The target is pyridoxamine 5'-phosphate oxidase from Nocardia.

Target sequence: MWIEPNPTDTEPEPVSGESRPTGHRGSVVDLDRAEAMRLLAQAACGRVVFTRDALPAIRPVRHIVRDDRIIVLVRLISRTTDVVCARDRVVVAYEADDLDPHGRSGWAVVVTGPAHPITDPDLIARYEPMLRSGLDRAGDVVVAIEPTIVSGIALRGGY

Starting minibinder sequence: SREEKIEVFEEAKEQFEESMEKFPEWYEENKDTISVEEFREILSGFKAFFMMFLQAYYHVFENN

Backbone model:
């Protein structure tokens, strides 16, 4: 005669929803879209991950958020891609964060979505001065990124 | 919408796959003229794009 541990039971109680481990309360909380975009708008810099000549690149840039779009100065298209391209749009990723160096608090937001140069001269004149920084490179233009996929996390260590 | 997110994700995946296919050819054509900064930018871009691609995948598909 043998006795198996009761798998179900086992232990209805061990999972007490109230008891949380103490001392390691660093938890990762998923941010909803509105909170992620709000944090992104408060940050001044991030990094664009994009393709140029069908190769990926990453650029740190200053950004602003206006009308639910992320606006940056970057050059997405090179001379090689000036020929007709089969794609109607280019999808990029954008990341910004403000993480404590020890990883106990802060947030990170990643956006993925289509991007395109802004060609309206009035918008360019309005946005470009807000975007200029020491990160600029020759040939950068004003680009809008549409935040189709927005994900973010916050680290809740002592907040 | 979820359909828009899936479409954008699939476009990003196609762009990443195209980059992986193109890189060896591009490297052979450009290795003698590329600056260190351009090369670093591209290598860092592969790493960053892959990490962000995984984050997008989990957001779109693993939320159920």
């Amino acid at each position: 005669m043998w006795i198996e541990p009761n798998p179900t039971d086992t232990e209805p109680e061990p999972v007490s929803g109230e008891s949380r481990p103490t001392g390691h309360r660093g938890s990762v909380v998923d941010l909803d879209r509105a909170e992620a975009m709000r944090l992104l708008a408060q940050a001044a810099c991030g990094r664009v991950v994009f393709t140029r000549d069908a190769l990926p690149a990453i650029r740190p840039v200053r950004h602003i958020v206006r009308d639910d779009r992320i606006i940056v100065l970057v050059r997405l298209i090179s001379r090689t891609t000036d020929v007709v391209c089969a794609r109607d749009r280019v999808v990029v990723a954008y990341e910004a964060d403000d993480l404590d160096p020890h990883g106990r608090s802060g947030w990170a937001v990643v956006v993925t979505g289509p991007a395109h140069p802004i060609t309206d001269p009035d918008l360019i004149a309005r946005y470009e001065p807000m975007l200029r920084s020491g990160l600029d490179r020759a040939g950068d233009v004003v680009v809008a990124i549409e935040p189709t996929i927005v994900s973010g996390i916050a680290l809740r260590g002592g907040y | 919408s979820r359909e828009e997110k899936i479409e954008v994700f699939e476009e990003a995946k196609e762009q990443f796959e195209e980059s992986m296919e193109k890189f060896p050819e591009w490297y052979e054509e450009n290795k003698d003229t590329i600056s260190v900064e351009e090369f670093r930018e591209i290598l860092s871009g592969f790493k960053a794009f892959f990490m962000m691609f995984l984050q997008a995948y989990y957001h779109v598909f693993e939320n159920n």

All structures and outcomes here are computed predictions, and none comes from an experiment.

What does Gln15Lys do in the binder's first helix? The glutamine lies against target Val91 and hydrogen-bonds to its backbone. The edit is predicted to be tolerated, with little change in rank. Lysine only grazes the target's Thr51 and Val90, which suggests that the hydrogen bond is dispensable. The starting sequence remains the working design.

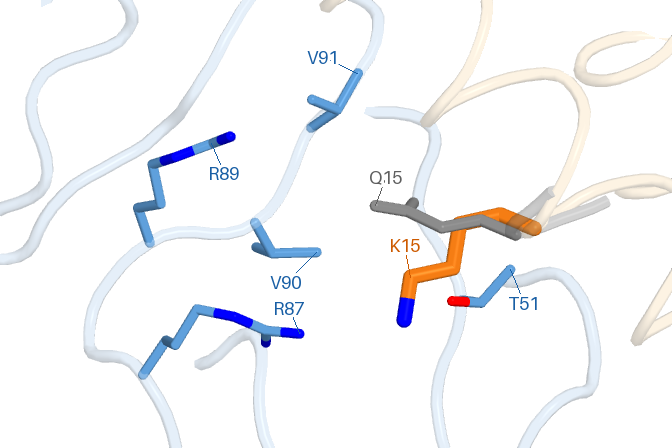
Gln15Lys near target Thr51, Val90 and Val91, with the old side chain gray, the new one orange and target residues blue. In every panel, a dashed line is a polar contact in that particular model; only those that persist from model to model count as bonds in the text.

How does Val8Ala fare? This first-helix valine rests on the target's Val91, Thr112, Thr148 and Ile149. The design ranks lower, and the model cannot place it reliably on the target. Alanine is probably too small to cover this largely nonpolar strand surface, and valine stays.

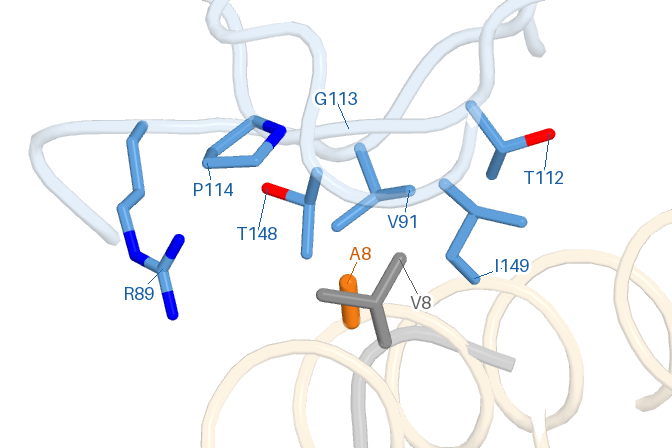
Val8Ala with target Val91, Thr112, Thr148 and Ile149.

What about Ala12Phe, one helical turn along? The alanine only brushes target Val91. The predicted effect is positive. Phenylalanine spreads across the target's Val91, Val92, Ala93 and Thr112, although binder Val8 loses contact with Val91 and binder Phe23 with target Leu55. The ring likely buries surface that alanine left uncovered, and it joins the working design.

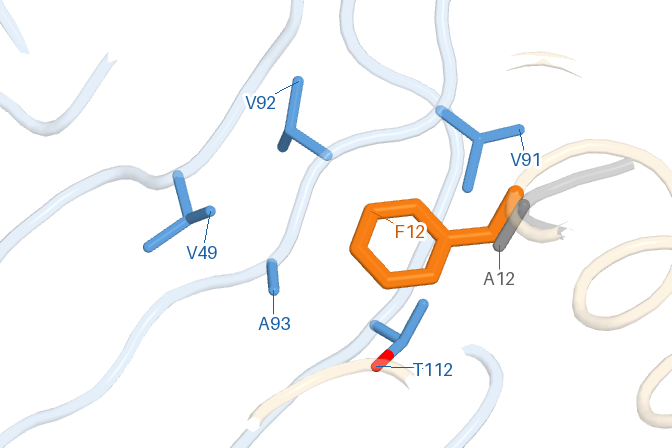
Ala12Phe with target Val91, Val92, Ala93 and Thr112.

What follows from Ser19Ala? This first-helix serine hydrogen-bonds to the backbone of Ala54 in a target loop. The predicted rank hardly moves. Alanine makes faint contact with the target's Thr51, Ala54 and Pro56, while binder Glu18 leaves Ala54. The serine's hydrogen bond seems to add little, but the edit offers no gain and is set aside.

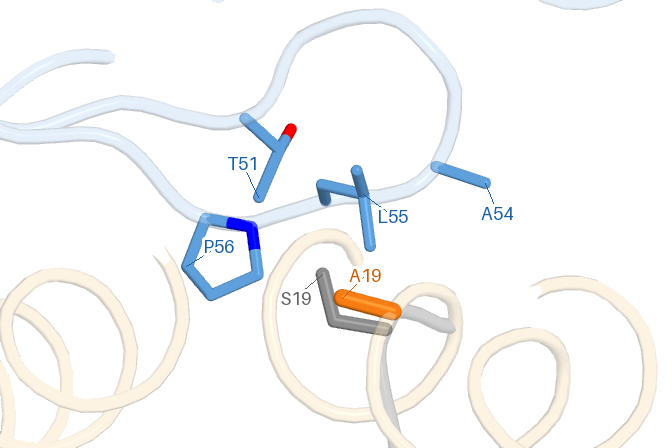
Ser19Ala beside target Thr51, Ala54, Leu55 and Pro56.

What happens when Phe12Val and Gln15Asn come together? Phe12 covers the target's Val91, Val92, Ala93 and Thr112, while Gln15 touches Arg87 and hydrogen-bonds to the Val91 backbone. The modelled interface deteriorates. Both shorter side chains scarcely reach the target. Binder Glu18 also loses its salt bridge to target Arg87, and binder Phe49 its contact with target Phe50. Losing the ring is a plausible cause, given the earlier gain from Ala12Phe, but the edits are not separated here. Neither is kept.

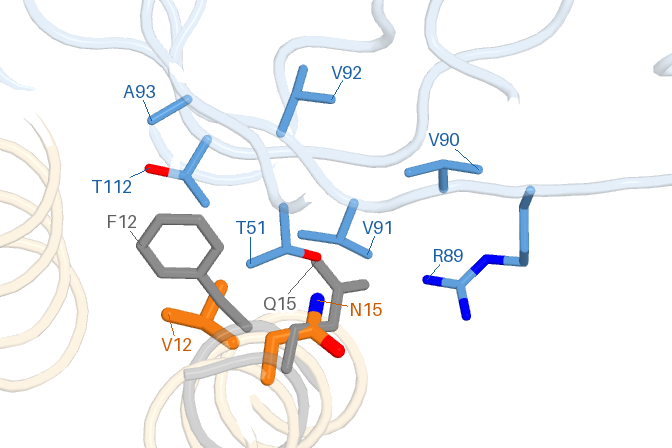
Phe12Val and Gln15Asn with target Thr51, Val91, Val92, Ala93 and Thr112.

How do Glu4Asp and Ala48Leu affect the design? Glu4, in the first helix, leans on target Thr148, and Ala48, in the second, meets target Val49 and Ile58. The pair is predicted to be tolerated. Aspartate nearly loses Thr148, leucine holds only Ile58, and binder Met52 slips off Val49. The extra bulk at position 48 apparently finds no new surface, and the working design is unchanged.

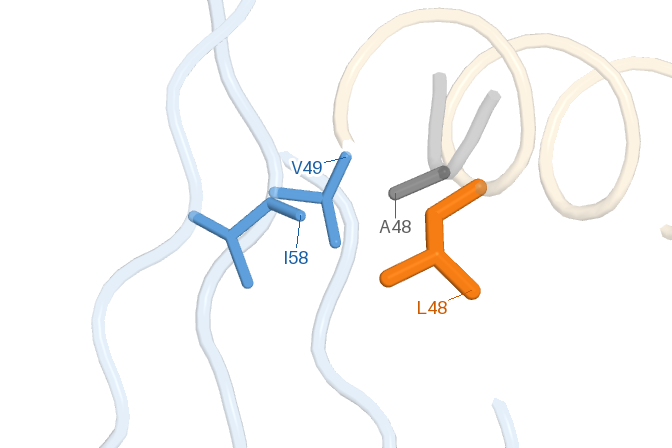
Ala48Leu beside target Val49 and Ile58.

What is the effect of Phe46Asp in the second helix? The phenylalanine sits against target Pro56. The edit is predicted to be severely damaging, and no dependable binding arrangement emerges. A charged carboxylate is a poor partner for proline's nonpolar ring and may also disturb the binder's own packing. The edit is dropped.

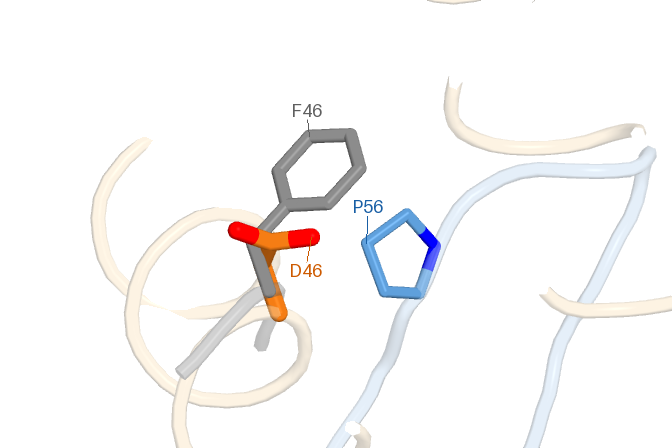
Phe46Asp next to target Pro56.

Where does Lys5Tyr lead? Near the start of the first helix, the lysine lies along target Thr148 and Ile149. This design ranks lower and is discarded. Tyrosine touches the same residues, so the contacts do not explain the decline. A rigid ring may fit here less well than a flexible chain.

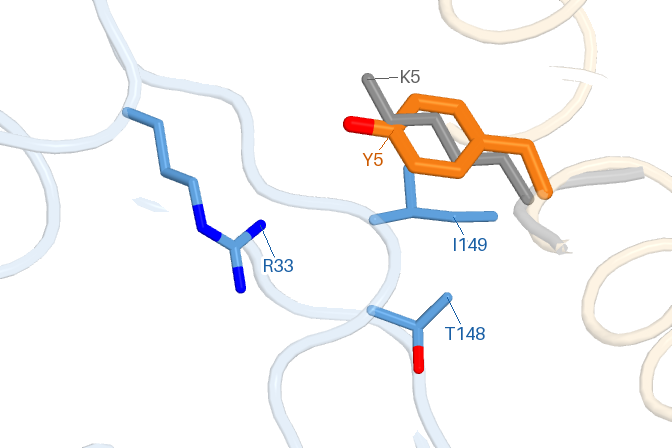
Lys5Tyr with target Arg33, Thr148 and Ile149.

And Phe9Lys? This first-helix phenylalanine has only glancing contact with target Ile149. The predicted effect is strongly negative. Lysine does settle against Ile149, and binder Phe61 reaches target Ile153. However, binder Lys5 leaves target Thr148, and binder His59 loses both Ile149 and its hydrogen bond to the target's Val150 backbone. Phe9 may support the helices that present these residues, and it is retained.

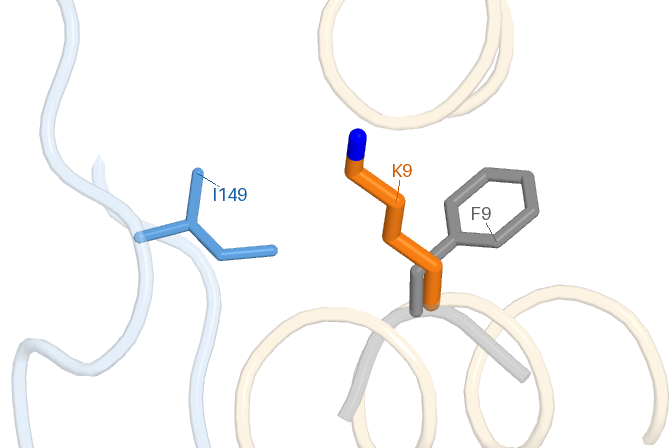
Phe9Lys beside target Ile149.

What comes of pairing Lys5Gly with Ser19Lys? Lys5 contacts target Thr148 and Ile149, and Ser19 hydrogen-bonds to the target's Ala54 backbone. The design ranks far lower. Glycine keeps only a trace of contact, while Lys19 meets target Thr51 and forms a salt bridge with Asp82. Nearby contacts rearrange, with binder Glu18 and Lys22 leaving Ala54 and binder Phe23 and Ile42 reaching target Leu55. Glycine could loosen the helix, or lysine could crowd the loop. The blame cannot be assigned, and both are rejected.

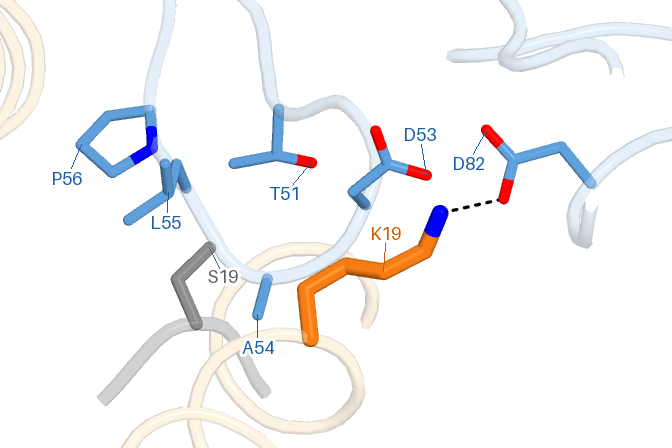
Ser19Lys among target Thr51, Ala54, Leu55, Pro56 and Asp82.

What does Ala56Trp bring to the second helix? The alanine lightly touches target Thr112 and Ile149. The modelled interface deteriorates sharply, leaving the binder's placement uncertain. The helix probably runs too close to the target's strands to admit an indole ring, so sparse contact need not mean spare room. Alanine stays.

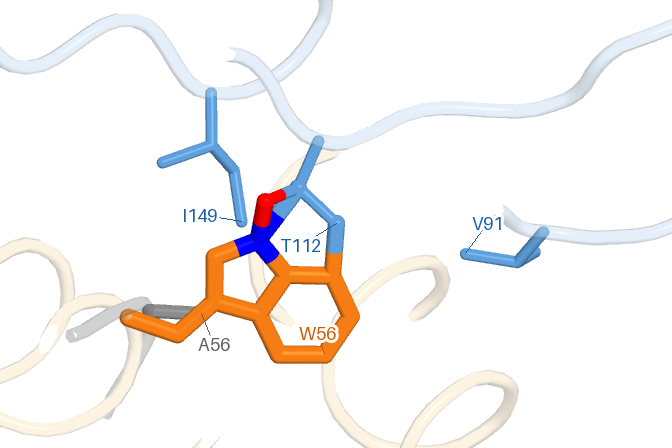
Ala56Trp facing target Val91, Thr112 and Ile149.

How does the charge reversal Lys5Glu turn out? The lysine, as before, rests on target Thr148 and Ile149. The edit is predicted to be advantageous and enters the working design. Glutamate keeps the same partners, so the contacts alone do not account for the gain. Unlike tyrosine or glycine, it preserves a long, flexible side chain, and its negative charge may suit the start of a helix or the local electrostatics.

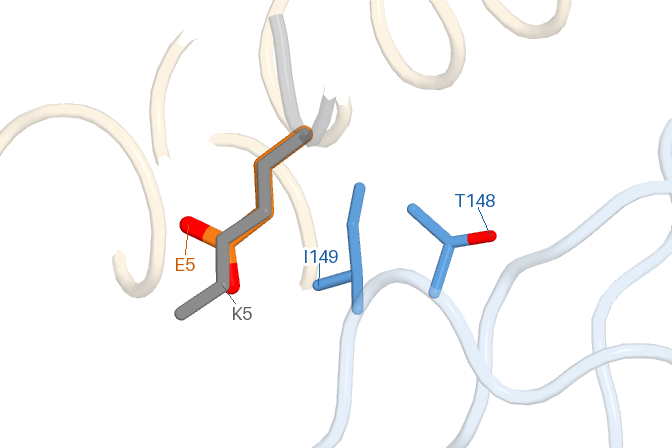
Lys5Glu against target Thr148 and Ile149.

What do Lys22Tyr and Gly45Ala do together? Lys22, in the first helix, touches target Ala54, and Gly45, in the second, skims target Pro56, Ala57 and Ile58. The modelled interface improves. Tyrosine covers both Ala54 and Leu55, and alanine fits snugly against the stretch that glycine skimmed, though binder Glu18 loses Ala54 and binder Ala48 loses Ile58. Added nonpolar contact is a likely reason, and alanine also favors a helix more than glycine does. Their separate contributions are unknown, and both carry forward.

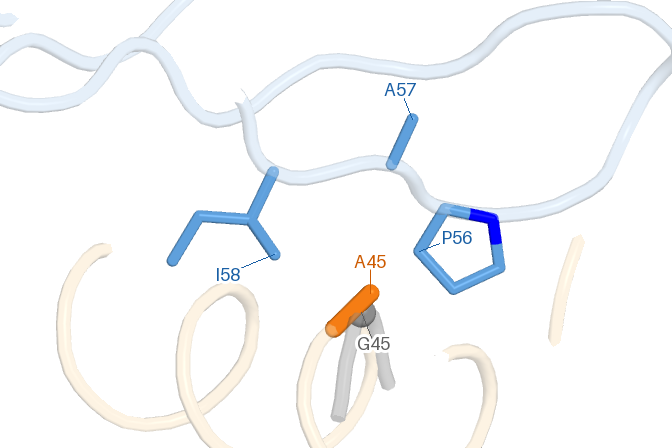
Gly45Ala against target Pro56, Ala57 and Ile58.

What changes with Glu7Ala and Met52Asn? Glu7, in the first helix, just reaches target Arg89, while Met52, in the second, spans the target's Val49, Ala93, Glu95 and Val110. The predicted effect is neutral. Ala7 has no lasting target contact, and binder His59 loses target Ser151. Asn52 keeps Ala93 and hydrogen-bonds to Glu95, which may offset the lost nonpolar contact. Neither edit is adopted.

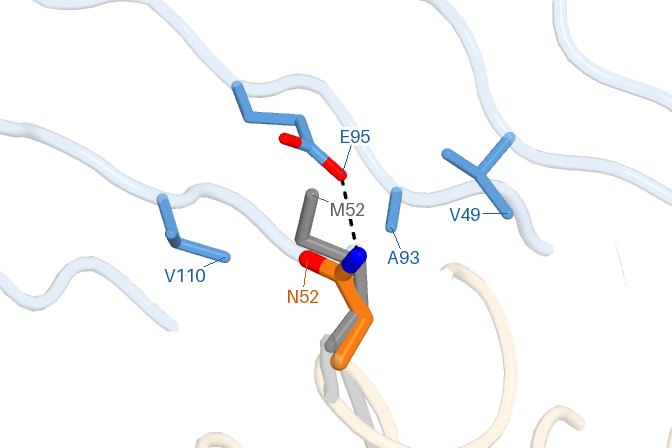
Met52Asn with target Val49, Ala93, Glu95 and Val110.

How is Met51Arg received? This second-helix methionine makes no persistent contact with the target. The design ranks about level with the working design. Arginine hydrogen-bonds to the backbone of target Asn6, while binder Ala45 loses target Ile58. A bond so near the target's N-terminus, which may be flexible, is perhaps worth little. Methionine remains.

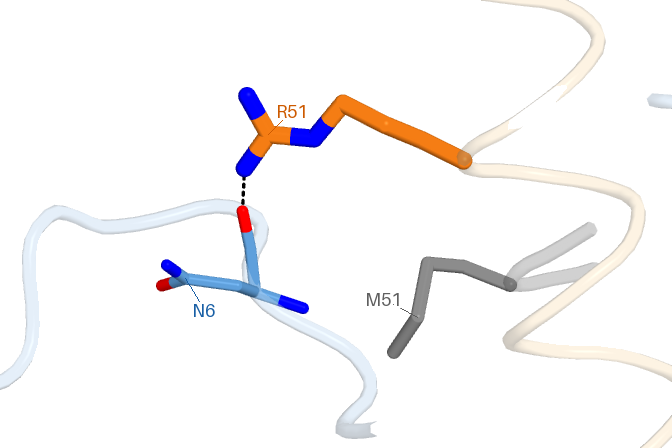
Met51Arg near target Asn6.

What results from Gln15Leu with Phe46Ile? Gln15 touches target Arg87 and Val91, bonding to the latter's backbone, and Phe46 rests on target Pro56. The pair is predicted to be tolerated, without a gain, and is not kept. Leucine holds Val91 and isoleucine holds Pro56, which binder Ser19 and Met20 now also reach. Binder Glu18 loses its salt bridge to target Arg87, Ala48 its contact with target Val49, and Gln55 its hydrogen bond to target Ser151. Set beside Phe46Asp, this suggests that position 46 needs nonpolar character more than an aromatic ring.

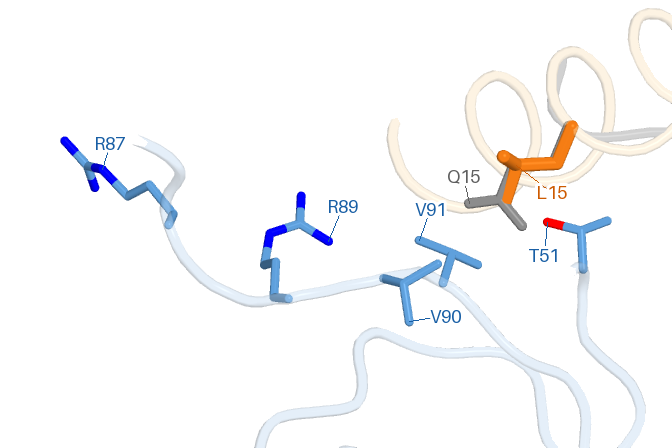
Gln15Leu with target Thr51, Arg87, Val90 and Val91.

Which design is best overall? It is the working design carrying Lys5Glu, Ala12Phe, Lys22Tyr and Gly45Ala. It ranks far higher than the starting sequence, and its interface is predicted with confidence.

Final sequence: SREEEIEVFEEFKEQFEESMEYFPEWYEENKDTISVEEFREILSAFKAFFMMFLQAYYHVFENN

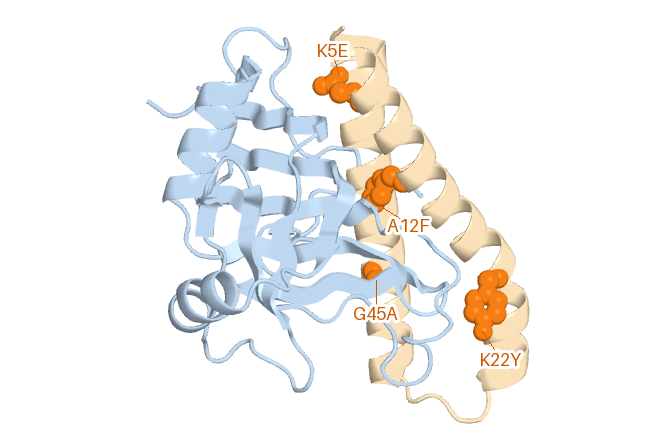
The final complex, with the target pale blue, the binder pale orange and the side chains that differ from the start as orange spheres.

What does this target want from a binder? The predictions favor two helices that cover its exposed strands with nonpolar side chains of well-matched size. On the first helix, they favor binder Val8 against target Thr112, Thr148 and Ile149, and the ring of Phe12 over target Val91 to Ala93. Binder position 5 does best with glutamate, and Phe9 is worth preserving despite its slight target contact. Around the target's Ala54 to Ile58, the predictions favor binder Tyr22 and Ala45 as a pair, plus a sizeable nonpolar residue at position 46.

Polar contacts appear more negotiable. Binder Glu11 and Glu18 form salt bridges with target Arg89 and Arg87 in the final model, but the hydrogen bonds from Gln15 and Ser19 can each go with little predicted cost, and new polar contacts bring no evident gain. The predictions argue against shrinking binder positions 8 or 12, and against tyrosine at 5, lysine at 9, aspartate at 46, tryptophan at 56 and the pairing of Gly5 with Lys19.